Tuning a minibinder against an ArsR family regulator

The target is an ArsR family transcriptional regulator from Heliorestis.

Target sequence: MKDQELLQILRAVADESRLKILRTLEKRELCNCEITDVFSLRQSTVSHHLKILAEAHLITVRKEGKWNYYQLNHSTLEQLGPSLLQYVSAQIEEKPLCTREC

Starting binder sequence: DDELDEDELDDEELAEFVRVARAALRLHRSARSSREKITIIGAFYLYALYRARSASSPESARRLRRLAARVFRRFAADGDDEVRSFIRLLMS

In silico complex, binder last:
């Protein structure tokens, strides 16, 4: 996973409302109106959150007629654990490149 | 720390979870701001949610959720009031 992609994910998950949206999507698909109702959010706030989540590739959309249904992007979620482990390894070592030491 | 020792786990699914949890706790302790700490907590929350969903059995899912709860208590203990408020709202 590229650094910019991980940064987008990190920014997307640093918000209580977005994490609660993701928690609900873990259980089932939701459309915009359901998200507005469940979380008592303004429609513009919901659209903003969904845009951030989609740009981070955490959700995808399935169109059915005039309705948009949102669901978790399992491909992205499968990479989250490995990406966190890799990031920590880089931070812990802060290591010189082998070529620089040689 | 004591409860996150992966060497005592006989389940690879739980051992992987402990490795990621230890990484997240280390990042959280190293973070310089409440915003950075909240970012790490959010990432771990999503990871834990996904791992419990994809657990090999309902029993494994329950054990993962219990481990996650211990990790969130550690985040709260290591954080400030802003961090604890964020965790409280997530768990509500």
């Amino acid at each position: 996973m590229k650094d910019q992609e991980l940064l987008q994910i990190l920014r997307a998950v640093a918000d209580e409302s977005r994490l609660k949206i993701l928690r609900t999507l873990e259980k089932r698909e939701l459309c915009n109106c359901e998200i507005t109702d469940v979380f008592s959010l303004r429609q513009s706030t919901v659209s903003h959150h969904l845009k951030i989540l989609a740009e981070a590739h955490l959700i995808t959309v399935r169109k059915e007629g005039k309705w948009n249904y949102y669901q978790l992007n399992h491909s992205t979620l499968e990479q989250l654990g490995p990406s966190l482990l890799q990031y920590v390894s880089a931070q812990i070592e802060e290591k010189p490149l082998c070529t620089r030491e040689c | 720390d004591d409860e996150l020792d992966e060497d005592e786990l006989d389940d690879e699914e739980l051992a992987e979870f402990v490795r990621v949890a230890r990484a997240a706790l280390r990042l959280h302790r190293s973070a310089r701001s409440s915003r950075e700490k909240i970012t790490i907590i959010g990432a771990f929350y999503l990871y834990a949610l996904y791992r419990a969903r994809s657990a090999s059995s309902p029993e494994s899912a329950r054990r993962l959720r219990r481990l996650a709860a211990r990790v969130f208590r550690r985040f709260a203990a290591d954080g400030d009031d802003e961090v604890r408020s964020f965790i409280r709202l997530l768990m509500s």

All structures and binding outcomes described here are computed predictions, not measurements.

Trial 1 is T39V in the binder's second helix, where the threonine rests against target L10. The mutant underperforms the starting design, our first reference, by a wide margin in silico. Valine keeps L10 and adds target A14, but binder Y45 slips off target L19. A methyl in place of the hydroxyl may disturb how this helix sits.

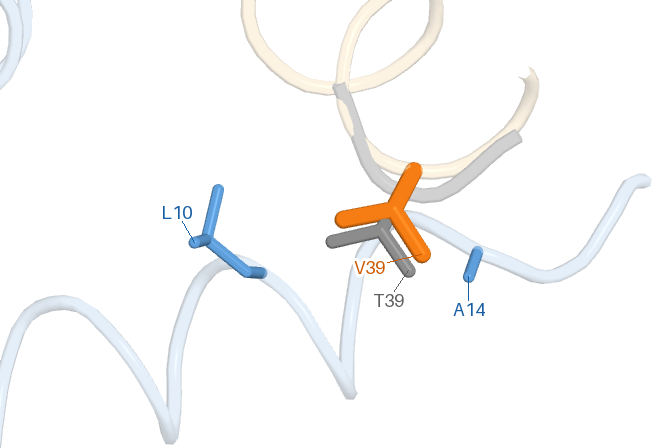
T39V, with the old side chain in gray, the new one in orange and target L10 and A14 in blue. Only one of the repeated predictions is pictured each time, with dashes for its possible hydrogen bonds; only those that persist from model to model count as bonds in the text.

Trial 2 makes Y50L further along that helix, replacing a tyrosine that touches target H74, L77 and E78 and hydrogen bonds to E78. In silico, it underperforms. Leucine holds only L77, so the site probably rewards the ring's reach and its hydroxyl.

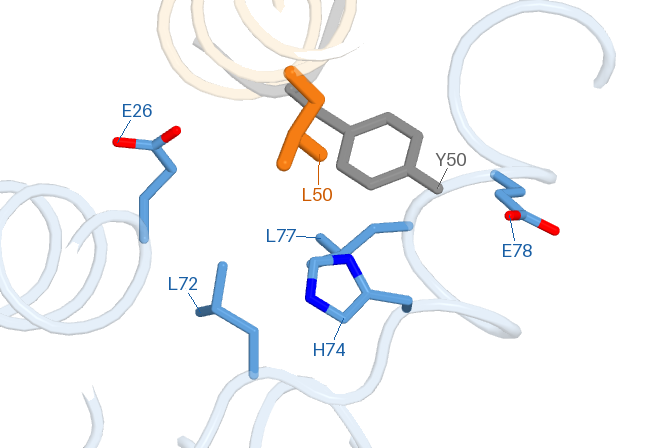
Y50L beside target H74, L77 and E78.

Trial 3 tries A43I, also in helix 2, where alanine only grazes target L10, V13, L80 and L84. The design underperforms in silico. Isoleucine reaches target L6, L80 and L84, but binder L46 loses target L77. A side chain that branches right next to the backbone may fill this space awkwardly.

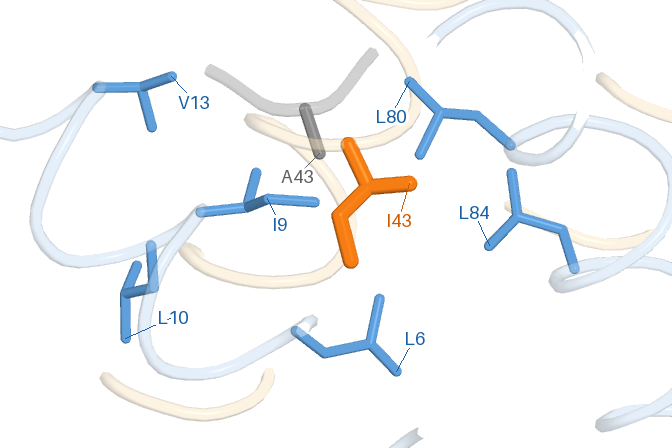
A43I among target L6, L10, L80 and L84.

Trial 4 pairs L89F and L90Q in helix 4. These leucines lie against target E16 and L19, with backbone hydrogen bonds to target K20 and R23, respectively. Together the mutations underperform in silico. Phenylalanine touches E16 and K20 but loses the hydrogen bond, while glutamine keeps the old contacts and bonds to the E16 backbone. A polar amide beside L19 may be costly, though the two effects cannot be separated.

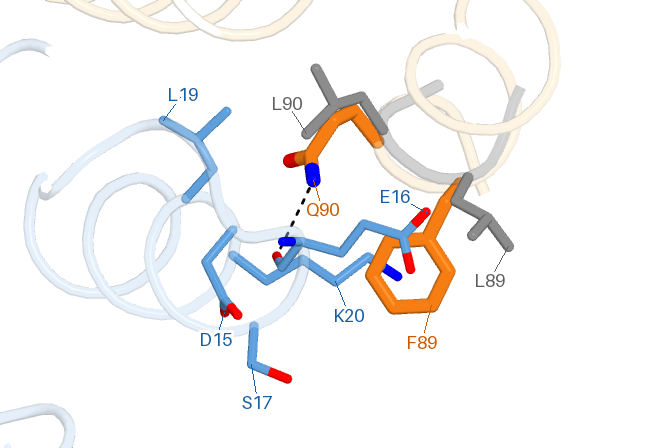
L89F and L90Q near target E16, L19 and K20.

Trial 5 changes only the leucine facing target L19, with L90M. It performs on a par with the reference in silico. Methionine preserves that contact and the backbone bond to target R23, suggesting that a flexible nonpolar chain can do the same job.

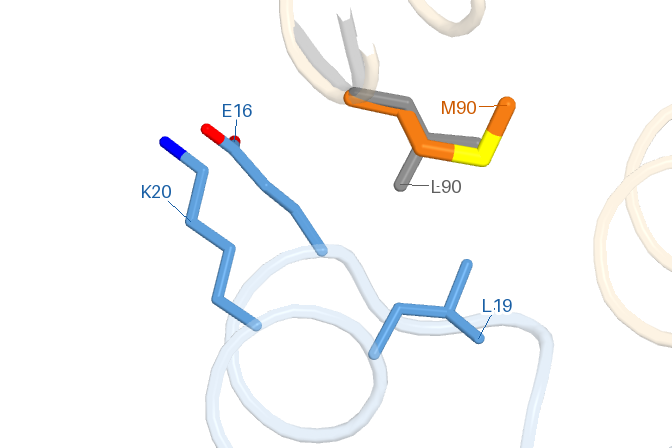
L90M with target E16, L19 and K20.

Trial 6 combines G42L, at a helix 2 glycine that just brushes target V13 and L19, with L90F, at the leucine on L19. The pair underperforms severely in silico, and the binder cannot be placed reliably on the target. Two larger side chains might crowd L19, but there are no dependable contacts to show it.

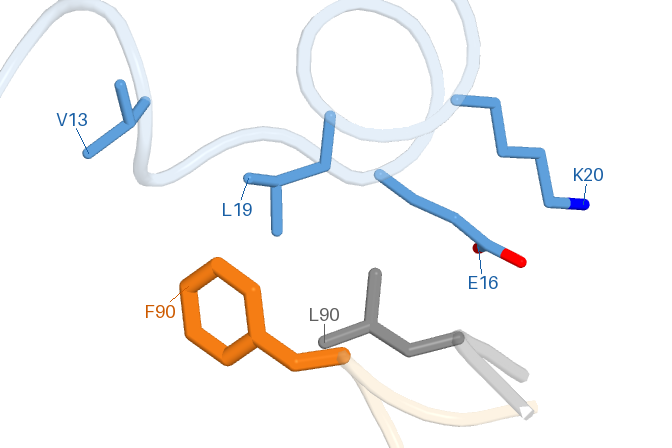
L90F with target V13, E16, L19 and K20.

Trial 7 is Y45D in helix 2, where tyrosine covers target L19 and hydrogen bonds to target R23. The result roughly matches the reference in silico, and the mutation is not kept. Aspartate gives up L19 and forms a salt bridge with R23, which may offset the lost packing in this background.

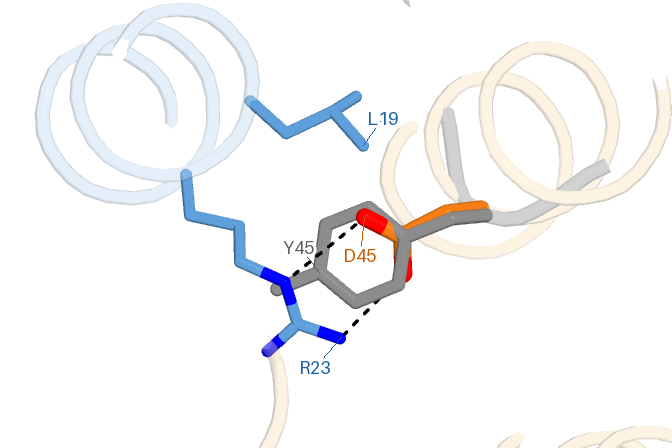
Y45D next to target L19 and R23.

Trial 8 makes R35N and Y47A in helix 2. The arginine hydrogen bonds to the backbone of target A14, and the tyrosine lies over target L80 and G81. In silico, this design heavily underperforms. Asparagine finds no lasting partner, alanine retains only L80, and binder Y45 loses both its contacts. The replacements are probably too short, though either could account for most of the damage.

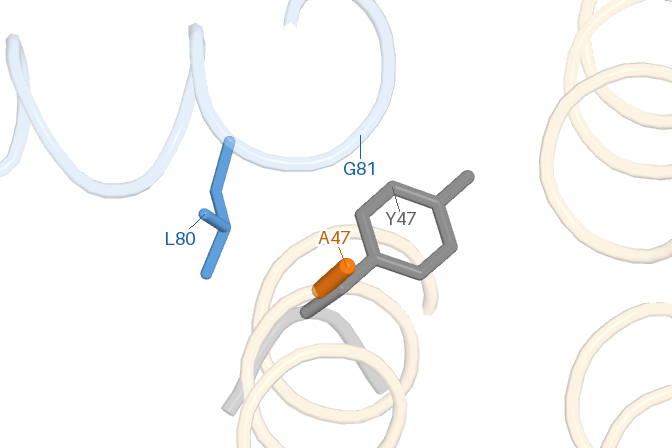
Y47A beside target L80 and G81.

Trial 9 applies A43L to the alanine that skims target L10, V13, L80 and L84. It outperforms the starting design in silico and becomes the reference. Leucine settles against L84 with no contacts lost elsewhere. It branches one carbon further out than isoleucine and suits helices better, which may let it fill this nonpolar space without disturbing its neighbors.

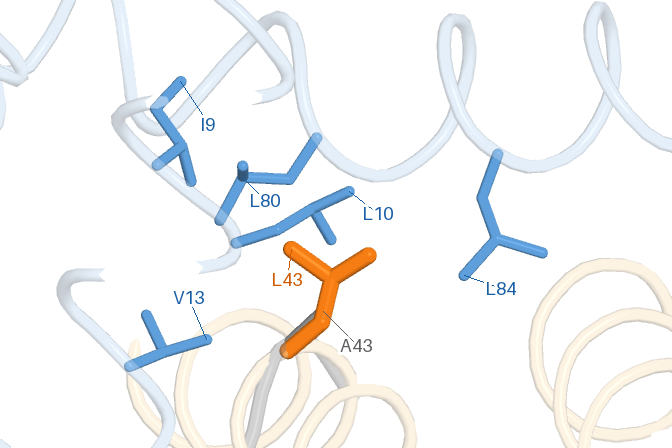
A43L among target L10, V13, L80 and L84.

Trial 10 adds T39I, changing the threonine on target L10. This underperforms the new reference in silico. Isoleucine still touches L10, but binder L43 moves from target L84 to V13, and binder R53 loses its bond to the backbone of target E26. As with valine, a branched nonpolar group here seems to unsettle the rest of the helix.

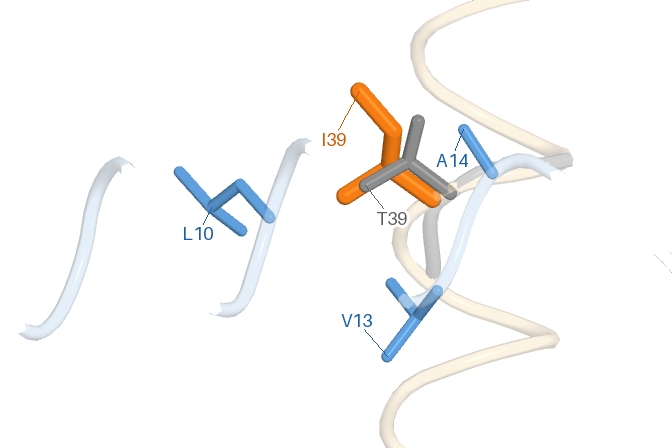
T39I near target L10, V13 and A14.

Trial 11 is L49R, at a helix 2 leucine lying against target R23 and E26. The mutant outperforms in silico, so the reference now carries A43L and L49R. Arginine keeps both contacts and adds a salt bridge to E26. That pairing likely outweighs the cost of bringing a positive charge close to R23.

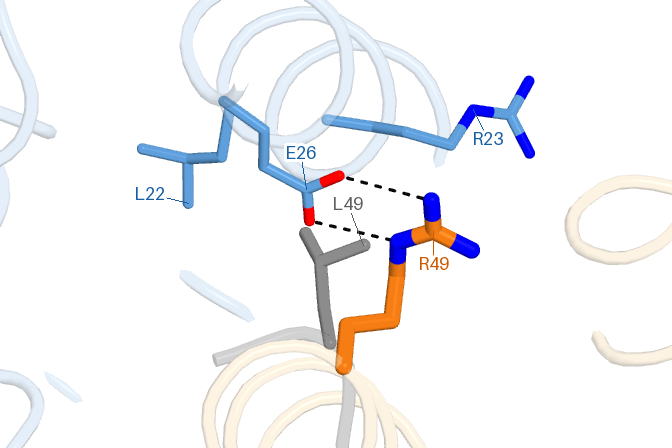
L49R with target L22, R23 and E26.

Trial 12 makes F86M in helix 4, where the phenylalanine ring sits on target E16 and L19. It underperforms by a large margin in silico. Methionine hardly reaches either residue, binder Y45 loses L19, and binder L46 loses target L58 and L77. The ring may serve as an anchor that also steadies helix 2.

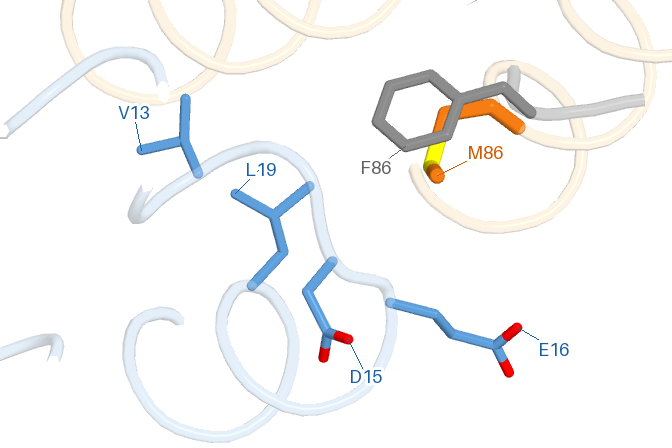
F86M beside target D15, E16 and L19.

Trial 13 replaces the same ring on target E16 and L19 through F86L. In silico, the design greatly underperforms. Leucine does touch both residues, yet binder Y45 loses L19 and its hydrogen bond to target R23. Taken with methionine, this suggests that the site needs a broad, flat ring and that hydrophobicity alone is not enough.

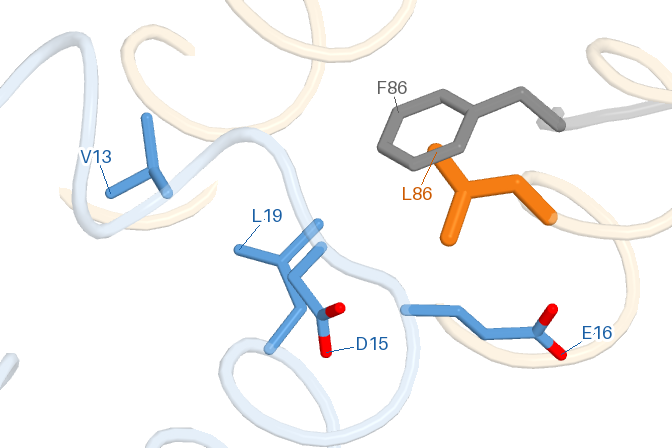
F86L beside target D15, E16 and L19.

Trial 14 tries Y45M at the tyrosine spanning target L19 and R23. The mutation underperforms in silico. Methionine makes no persistent target contact, and binder F86 loses target E16. With neither a ring nor a good hydrogen bonding group, it probably has little to offer this patch.

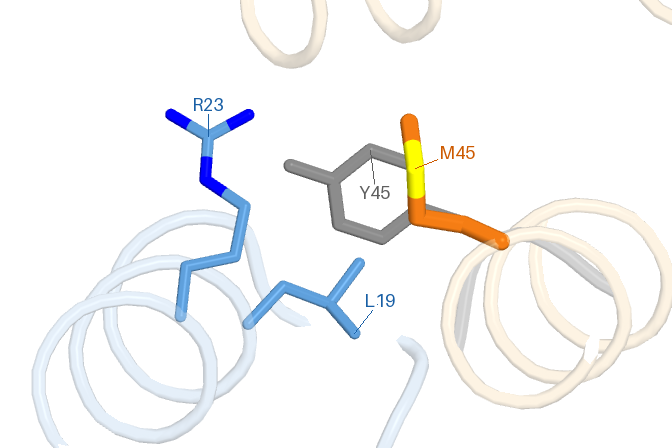
Y45M near target L19 and R23.

Trial 15 repeats Y45D, now alongside A43L and L49R, again removing the tyrosine from target L19 and R23. This time it underperforms in silico. The salt bridge to R23 forms as before, but binder L43 trades target L84 for L10, and binder F86 loses target E16. The charge pair apparently no longer covers the losses, a reminder that a neutral mutation need not stay neutral once its neighbors change.

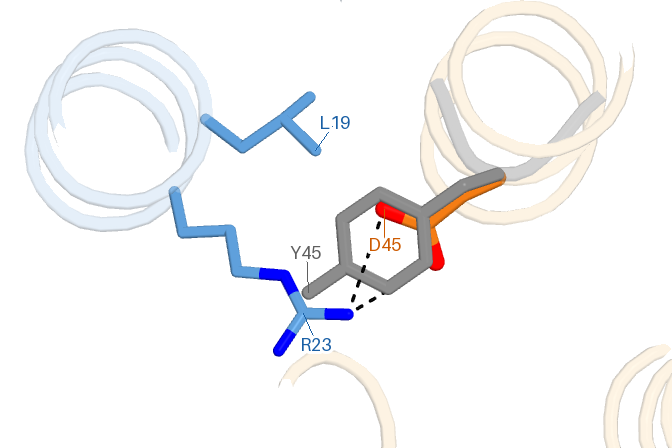
Y45D with target L19 and R23.

Trial 16 combines T39A and S54R in helix 2. The threonine touches target L10, while the serine has no stable partner on the target. The double mutant outperforms in silico, and both mutations join the reference. Alanine keeps L10, and arginine makes a salt bridge with target E78. Binder L43 gains target L10 and L80, and binder A23 gains target L84, although binder L46 loses target L58. The benefit could come from the new charge pair, from closer seating around the small alanine, or from both.

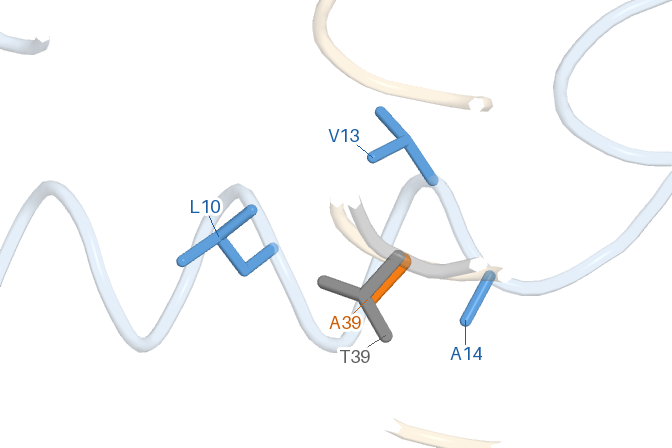
T39A near target L10, V13 and A14.

Trial 17 is Y45W, at the tyrosine that covers target L19 and bonds to target R23. In silico it is about level with the reference, which stays unchanged. Tryptophan lies against both residues without the hydrogen bond, so its larger aromatic face plausibly makes up the difference.

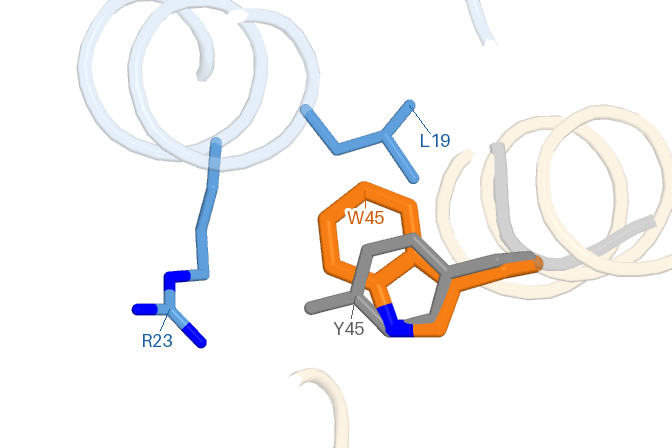
Y45W against target L19 and R23.

The best design overall comes from trial 16 and carries T39A, A43L, L49R and S54R. It far outperforms the starting design in silico, and its interface is predicted with confidence.

Final binder sequence: DDELDEDELDDEELAEFVRVARAALRLHRSARSSREKIAIIGLFYLYARYRARRASSPESARRLRRLAARVFRRFAADGDDEVRSFIRLLMS

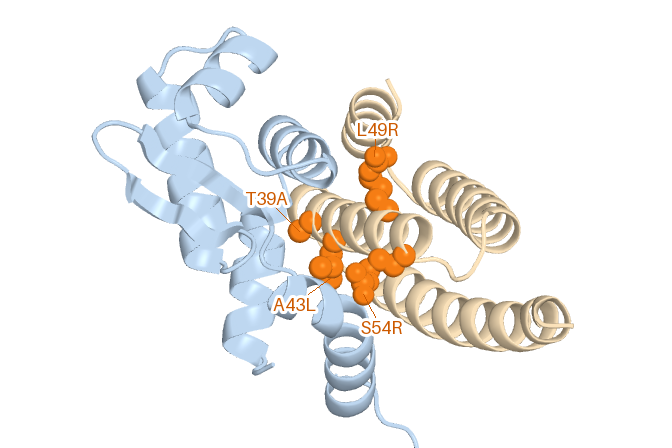
The final complex, with the target in pale blue, the binder in pale orange and the side chains that differ from the start as orange spheres.

The predictions favor a binder whose second helix lays nonpolar side chains on the target's leucine-rich surface. Binder L43 meets target L10, L80 and L84, binder L46 meets target L22, L77 and L80, and binder Y47 covers target L80 and G81. Helix 1, never mutated here, adds packing from binder V20, A23, R26 and L27 along the target stretch from G81 to I92.

Around that core, they favor long polar side chains facing the target's glutamates: arginine at binder position 49 for E26 and tyrosine at 50 for E78. Arginine at 54 and alanine at 39 are supported only as a pair. Near target L19, the preferred residues are phenylalanine at binder position 86, tyrosine or tryptophan at 45, and leucine or methionine at 90.

The binder changes they disfavor are valine or isoleucine at 39, isoleucine at 43, and removal of the ring at 50 or especially 86, as well as at 45 once L43 and R49 are present. Shortening 35 and 47 together, enlarging 42 and 90 together, and combining L89F with L90Q are also predicted to weaken binding.